Scientist: The target is a GIY-YIG domain-containing protein from Flavobacteriales.

Target sequence: MKIKSSIKEDLEGSFVYLIFSRELLYIGETQKITFSRWIQHFYYKGTFYKKIENKGLKISEYLNDLNLISVELTEVRNDYSENRWKVITQAVEHAIHEELSCYRTNLMKNYYEKYYPYTDSFEIISDTSRTCPKSIPNKDWDYARNYASKILIEIYNYL

Starting binder: MTEEQEEKFEELMEDLEEDFEKLYEPASKKNGGDDPKLSEKFQKAVIKVLKIMVKYQEGGNIDFKELREEIEKIMEEILKSI

Predicted complex (target, then binder):
């Protein structure tokens, strides 16, 4: 896997991405990381914008502390055929949400203690209800969950 | 926004994607691939564009010519830094 803080030179790949600021964390997936992915989130009909607004918060208060991270899932494209890349990437994204919901992970704790010591916790505002694979073999779920655990360790060490 | 304004906004987003990719690809090749300093410059530019977009879309009546001109200034700044 490769962790990046910005746009990748090669636009094609299997990615999990993070949008975070202050106490809020959004996690998504894509098969192509582009500048428009970030724009689509912050458009007034965009997912990230709507989640901020639905909480009664002002997005303008989050822009100065904004961080954008992409994680290329290089192993997924080596271990699976092209017709499986999207569904396995979505399984990895869902497995990340599962692990974070079971733990108030230390993923963001060191970041918040260093930069934002006024919060006791972070809130995951993304979900995988629309993207979670409905029917894949248990071996693919085992792969996705093992991969998700490795991703979270790498993100923890990167932050 | 009206339906017309929404269509113009979506066209602007597509144009920006192309413009940023056209800037990033040559710069990355010149540096021999991905570089943390290059990535940081582009992230800062992306965040500046997002701030401008939020300002205009919350301001109500969107002047798309003015919006595009402000974003073009950001792209010119990053082009100089490459």
């Amino acid at each position: 896997m490769k962790i990046k803080s910005s746009i990748k030179e090669d636009l094609e790949g299997s990615f999990v991405y993070l949008i975070f600021s202050r106490e809020l964390l959004y996690i998504g997936e894509t098969q192509k990381i582009t500048f428009s992915r970030w724009i689509q989130h912050f458009y007034y009909k965009g997912t990230f914008y709507k989640k901020i607004e639905n909480k009664g918060l002002k997005i303008s208060e989050y822009l100065n502390d904004l961080n954008l991270i992409s994680v290329e899932l290089t192993e997924v494209r080596n271990d699976y055929s092209e017709n499986r890349w999207k569904v396995i990437t979505q399984a990895v994204e869902h497995a990340i949400h599962e692990e974070l919901s079971c733990y108030r992970t230390n993923l963001m704790k060191n970041y918040y203690e260093k930069y934002y010591p006024y919060t006791d916790s972070f809130e995951i505002i993304s979900d995988t209800s629309r993207t979670c694979p409905k029917s894949i073999p248990n071996k693919d779920w085992d792969y996705a969950r093992n991969y998700a655990s490795k991703i979270l360790i790498e993100i923890y060490n990167y932050l | 926004m009206t339906e017309e304004q929404e269509e113009k906004f979506e066209e602007l987003m597509e144009d920006l994607e192309e413009d940023f990719e056209k800037l990033y690809e040559p710069a990355s090749k010149k540096n021999g691939g991905d570089d943390p300093k290059l990535s940081e410059k582009f992230q800062k530019a992306v965040i500046k564009v997002l701030k401008i977009m939020v300002k205009y879309q919350e301001g109500g009546n969107i002047d798309f010519k003015e919006l595009r001109e402000e974003i073009e200034k950001i792209m010119e700044e990053i082009l100089k830094s490459i």

Colleague: All structures here are models, and every effect on binding is a prediction that no experiment has checked.

Scientist: What happens with Leu16Gln and Val49Ile together in the binder? Leu16 rests on the target's Ile39, while Val49 has no lasting contact.

Colleague: The variant ranks level with the starting design, which remains the reference. Gln16 only grazes the target's Phe35, while the binder's Ile49 and Glu17 pack against that ring. These gains may offset the lost leucine contact.

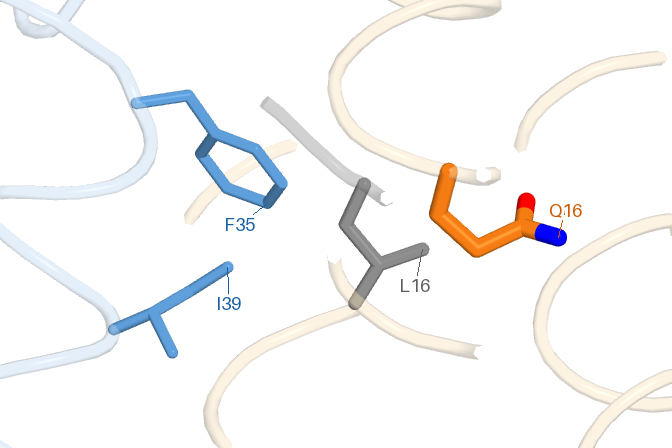
Leu16Gln near target Phe35 and Ile39, with the old side chain gray, the new one orange and target residues blue. Throughout, dashed lines are the polar contacts of just the one model drawn; some don't hold up in repeat predictions, and the text doesn't count them.

Scientist: And Glu58Tyr? The binder's glutamate lies against the target's Tyr49 and hydrogen-bonds to it.

Colleague: That ranks lower. Tyr58 trades Tyr49 for a hydrogen bond to the target's Glu53 and packing on its Ile59. Perhaps this spot prefers an acidic side chain to a bulky ring.

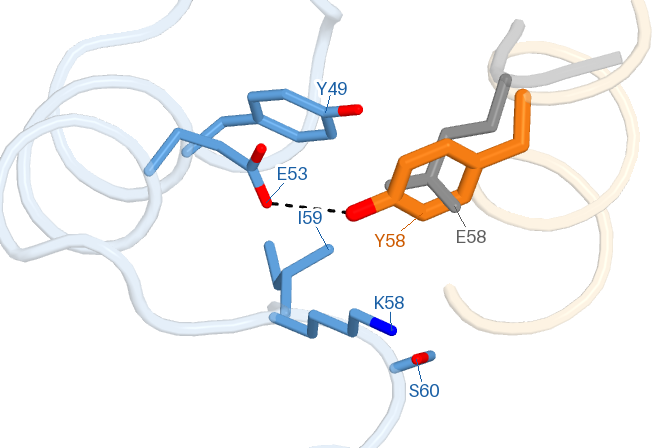
Glu58Tyr with target Tyr49, Glu53, Ile59 and Ser60.

Scientist: The binder's Val46 sits against the target's Phe35 and Trp38. What does Val46Ile do?

Colleague: The ranking is essentially unchanged, so valine stays. Isoleucine keeps both aromatic partners and also reaches the target's Ile7. There seems to be room for the extra carbon, but little reward.

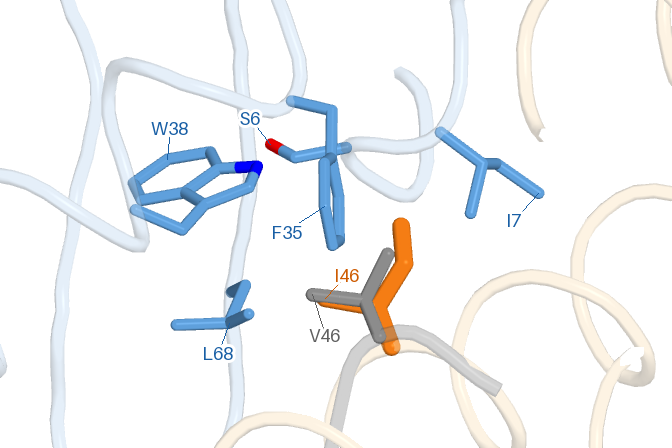
Val46Ile with target Ile7, Phe35 and Trp38.

Scientist: One helical turn along, Leu50 touches the target's Trp38, Ile39 and Phe42. How about Leu50Ile?

Colleague: It ranks higher and becomes the reference. Ile50 keeps the target's Ile39 and Phe42 but exchanges Trp38 for Leu66. The binder's Val49 also meets target Ile39, while its Val54 leaves target Ile59. Leucine and isoleucine are the same size, so branching closer to the backbone probably fits this hydrophobic patch better.

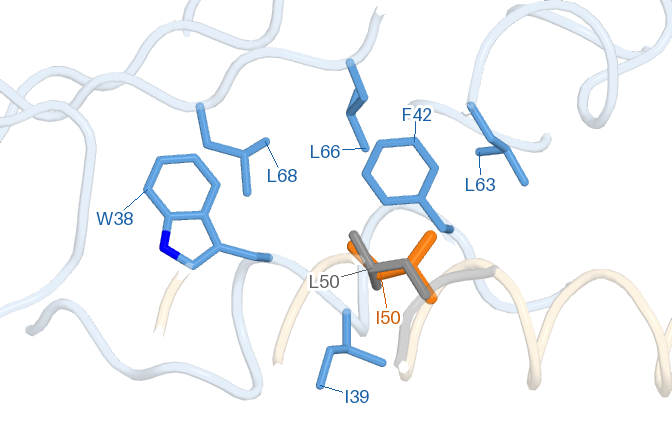
Leu50Ile with target Trp38, Ile39, Phe42 and Leu66.

Scientist: Suppose Tyr24Arg comes with Ile50Leu. Tyr24 lies on the target's Lys8, Glu9 and Phe35, and Ile50 on the patch you just described.

Colleague: The pair ranks far lower, and the binder shifts on the target. Arg24 touches the target's Leu11 and forms a salt bridge with its Glu12, while Leu50 returns to its earlier partners. Going back to leucine likely costs something, and losing the aromatic ring may add to it.

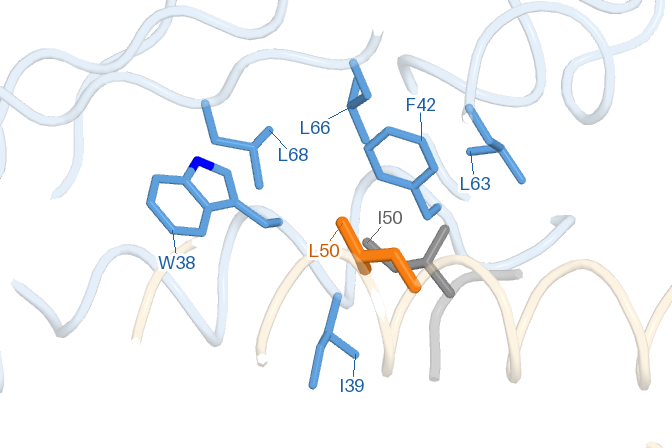
Ile50Leu with target Trp38, Ile39, Phe42 and Leu66.

Scientist: On the binder's first helix, Phe9 packs against the target's Tyr43. Where does Phe9Arg land?

Colleague: Lower than the reference. Arginine still lies on Tyr43, but the binder's Glu6 stops packing against the target's Tyr44. A flexible, charged chain may cover these tyrosines less well than a rigid ring.

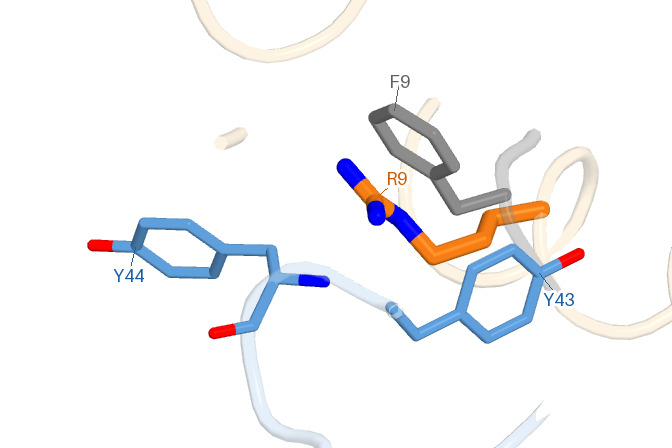
Phe9Arg with target Tyr43 and Tyr44.

Scientist: What about Met1Leu with Phe20Tyr? Met1 touches the target's Tyr44, and Phe20 its Phe35.

Colleague: Together they rank lower. Both positions keep their partners, and Tyr20 adds the target's Leu11, but the binder's Tyr24 loses target Phe35. The added hydroxyl might disturb that aromatic cluster, though either replacement could be responsible.

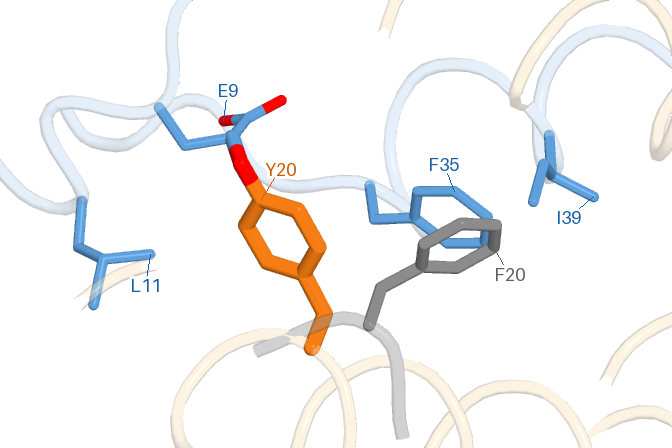
Phe20Tyr with target Leu11 and Phe35.

Scientist: The binder's Glu17 rests against the target's Thr34 and Ser36. How does Glu17Tyr fare?

Colleague: It drops lower in the ranking. The tyrosine keeps Ser36, leaves Thr34 and extends to the target's Ile39 and Gln40. Packing alone doesn't explain the drop; the negative charge may matter, with the target's Lys32 nearby.

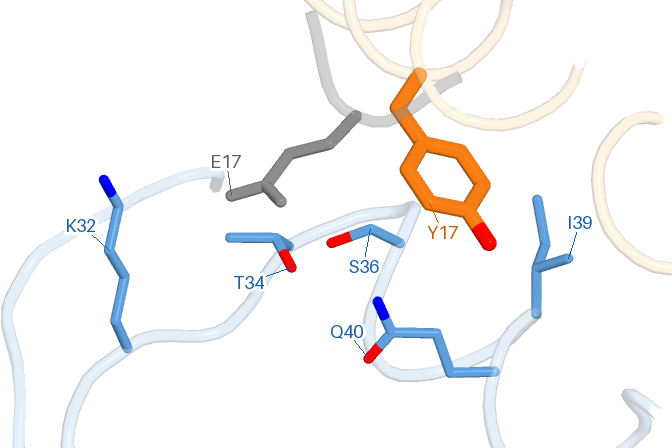
Glu17Tyr with target Lys32, Thr34, Ser36, Ile39 and Gln40.

Scientist: Back to Leu16, which leans on the target's Ile39. What comes of Leu16Phe?

Colleague: A lower rank. Phenylalanine finds no stable contact with the target. The ring presumably fits poorly here, so a larger hydrophobic residue need not mean more packing.

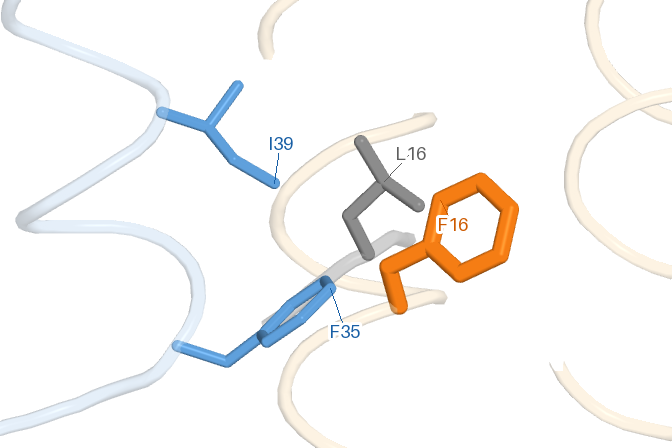
Leu16Phe with target Phe35 and Ile39.

Scientist: Consider Tyr24Gln plus Glu40Lys. Tyr24 covers the target's Lys8, Glu9 and Phe35, and Glu40 has no regular partner.

Colleague: This variant ranks lower. Gln24 hydrogen-bonds to the backbone of the target's Ser6, and Lys40 just brushes its Ser5. The new bond may be a poor exchange for the ring's packing, although the charge reversal could also contribute.

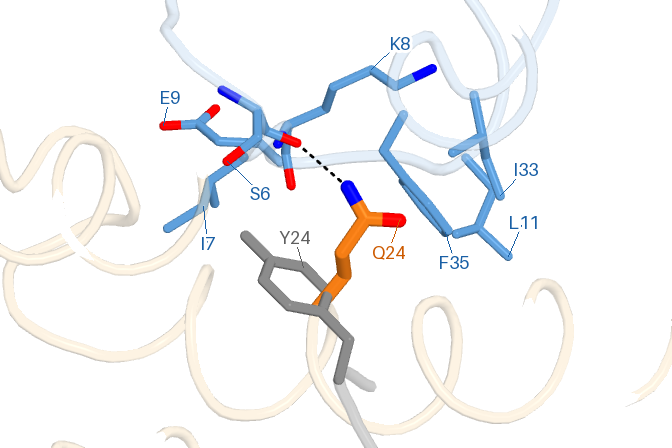
Tyr24Gln with target Ser6, Lys8, Glu9 and Phe35.

Scientist: In the current reference, Glu58 only skims the target's Tyr49, Ile59 and Ser60. Does Glu58Ile make a difference?

Colleague: Yes, it ranks lower. Isoleucine skims the same residues, and the binder's Val54 regains target Ile59, so the contacts offer no clear reason. A partly exposed position may simply suit glutamate better.

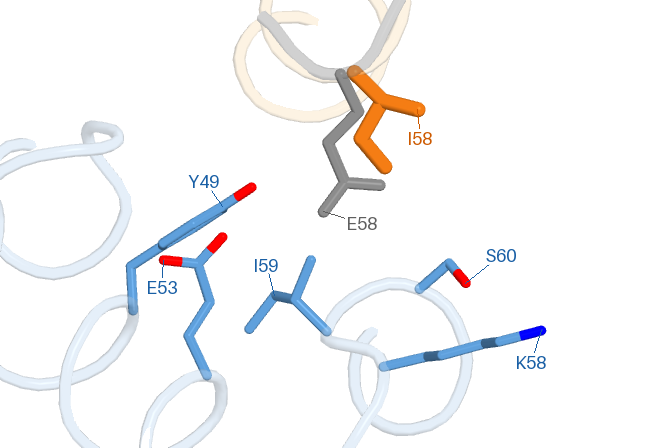
Glu58Ile with target Tyr49, Ile59 and Ser60.

Scientist: And Tyr24Asp alone, replacing the ring that lies on the target's Lys8, Glu9 and Phe35?

Colleague: The design ranks lower. Asp24 touches the target's Leu11 and Thr34 and hydrogen-bonds to the backbone of its Phe35. Elsewhere, the binder's Met13 loses target Ile39, and its Glu10 takes over from Glu6 in the salt bridge with target Lys45. This isolated replacement supports the idea that position 24 needs a broad ring.

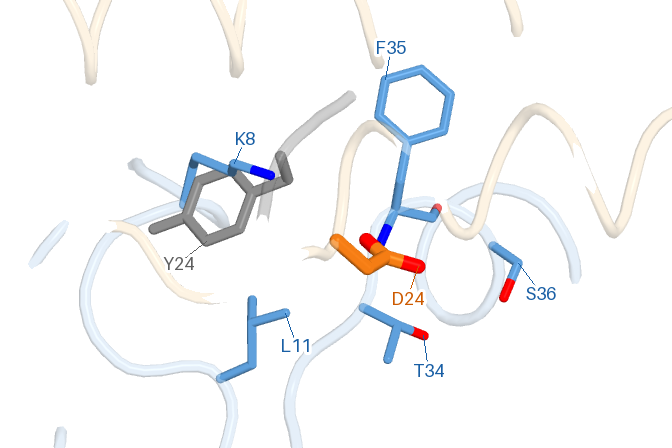
Tyr24Asp, with the old binder overlaid on the new pose, near target Lys8, Leu11, Thr34 and Phe35.

Scientist: What does Glu58Tyr do now that Ile50 is present and the glutamate is only loosely against the target's Tyr49, Ile59 and Ser60?

Colleague: Here it ranks far lower. Tyr58 packs on the target's Ile59, without the earlier hydrogen bond to its Glu53. Some way off, the binder's Phe42 loses target Phe35. The ring may unsettle the whole helix, though the size of the drop is hard to explain.

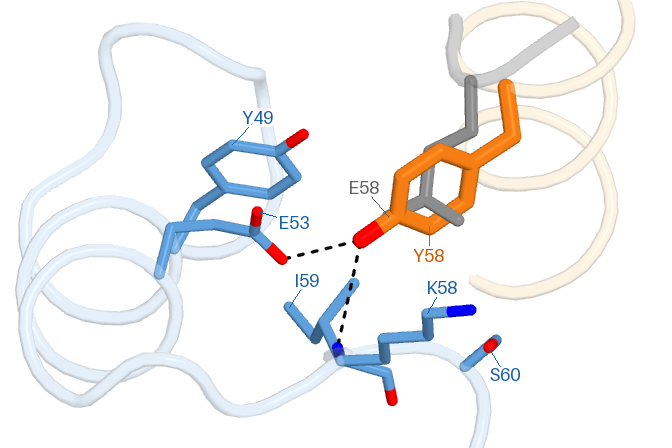
Glu58Tyr with target Tyr49, Glu53, Ile59 and Ser60.

Scientist: How about Ser28Asn with Glu58Arg? Ser28 makes no consistent contact, and Glu58 has those same light touches.

Colleague: They rank lower. Asn28 stays clear of the target too, and Arg58 grazes its Tyr49 and Ser60. A positive charge near the target's Lys58 could be unfavorable, which would fit the preference for glutamate, but the two replacements can't be separated.

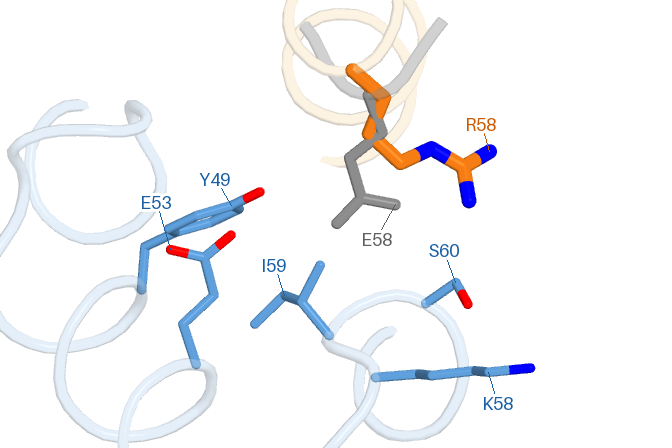
Glu58Arg with target Tyr49, Lys58 and Ser60.

Scientist: The binder's Phe42 packs against the target's Phe35. What is the effect of Phe42Tyr?

Colleague: The rank goes lower. Tyr42 makes only glancing contact with the target's Ser6, Ile7 and Glu9, and the binder's Tyr24 also comes off Phe35. The hydroxyl probably pulls the ring toward more polar surroundings, loosening the aromatic cluster.

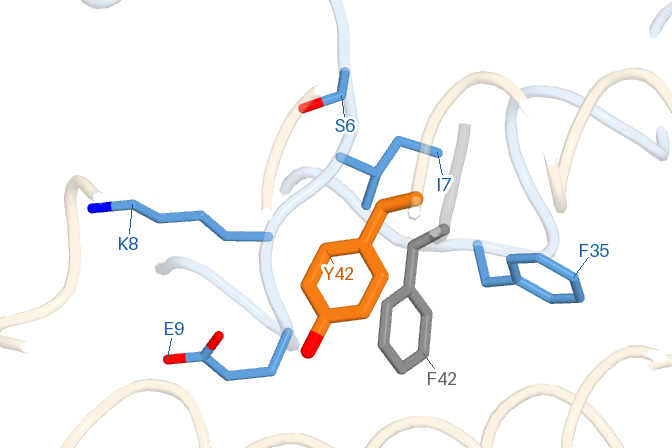
Phe42Tyr with target Ser6, Ile7, Glu9 and Phe35.

Scientist: What about Glu10Asp and Gln43Thr together? Glu10 has no settled contact, and Gln43 lightly touches the target's Ser5, Ser6 and Leu68.

Colleague: This variant ranks higher and is the new reference. Asp10 hydrogen-bonds to the target's Tyr44 and replaces the binder's Glu6 in the salt bridge with target Lys45. Thr43 packs on the target's Leu68. The binder's Tyr24 gains target Ile33, while its Lys51 loses a hydrogen bond to target Asn64. Shorter side chains may hold their contacts more steadily, but neither replacement can take the credit alone.

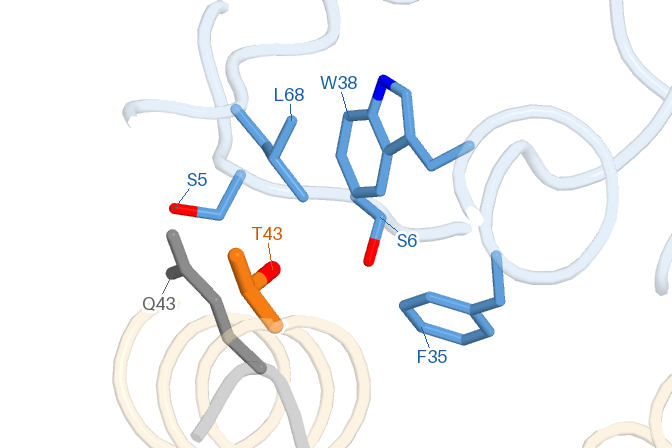
Gln43Thr with target Ser5, Ser6 and Leu68.

Scientist: On that reference, Phe9 rests on the target's Tyr44, and Glu17 touches its Ser36 and forms a salt bridge with its Lys32. What happens with Phe9Arg and Glu17Lys?

Colleague: The combination ranks lower. Arg9 lies on the target's Tyr43 and Tyr44, with a backbone hydrogen bond to Tyr43. Lys17 keeps Ser36 but loses the salt bridge, and the binder's Phe20 leaves target Phe35. Phe9Arg already ranks lower alone on the previous reference, and placing like charges together may add a penalty.

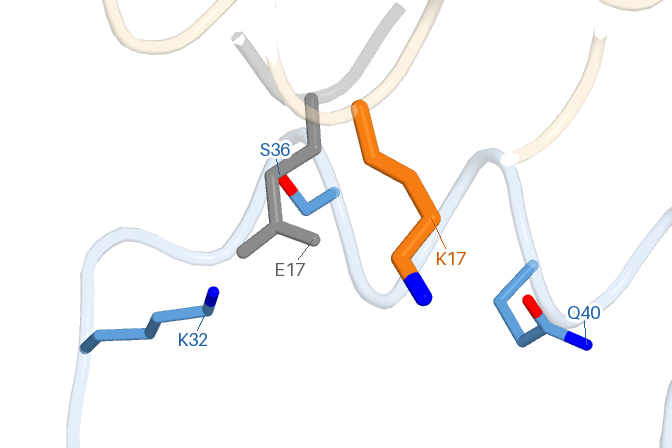
Glu17Lys with target Lys32, Ser36 and Gln40.

Scientist: Which design comes out best overall?

Colleague: The one carrying Glu10Asp, Gln43Thr and Leu50Ile. It ranks far higher than the start, and its interface is predicted with confidence.

Final binder: MTEEQEEKFDELMEDLEEDFEKLYEPASKKNGGDDPKLSEKFTKAVIKVIKIMVKYQEGGNIDFKELREEIEKIMEEILKSI

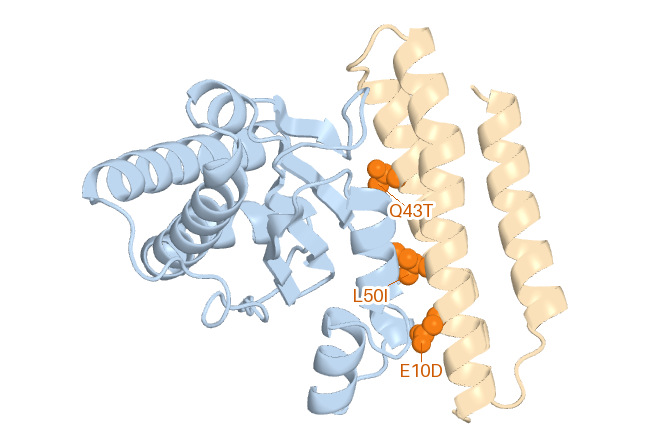
The final complex, with the target pale blue, the binder pale orange and side chains that differ from the start as orange spheres.

Scientist: So what does this target want from a binder?

Colleague: The predictions favor two helices covering the hydrophobic surface around the target's Phe35, Trp38, Ile39 and Phe42. The binder's Phe20, Tyr24 and Phe42 surround target Phe35 with aromatic rings. Its Met13, Val46, Ile50 and Met53 gather around target Ile39, and its Thr43, Ile47 and Val54 extend the packing to target Leu68 and Leu63. Position 50 does better with isoleucine than leucine, while position 46 accepts valine or isoleucine.

Around that core, the models favor the binder's Phe9 beside the target's Tyr43 and Tyr44, and its Gln57 stays hydrogen-bonded to the backbone there. Acidic residues suit the rim: Asp10 by target Lys45, Glu17 by target Lys32 and Glu58 by target Tyr49. The support for Asp10 and Thr43 applies only to the pair.

The predictions argue against replacing the rings at binder positions 9 and 24 with charged or polar chains, adding a hydroxyl at 42 and possibly 20, putting bulky rings at 16, 17 or 58, and giving up either glutamate at 17 or 58.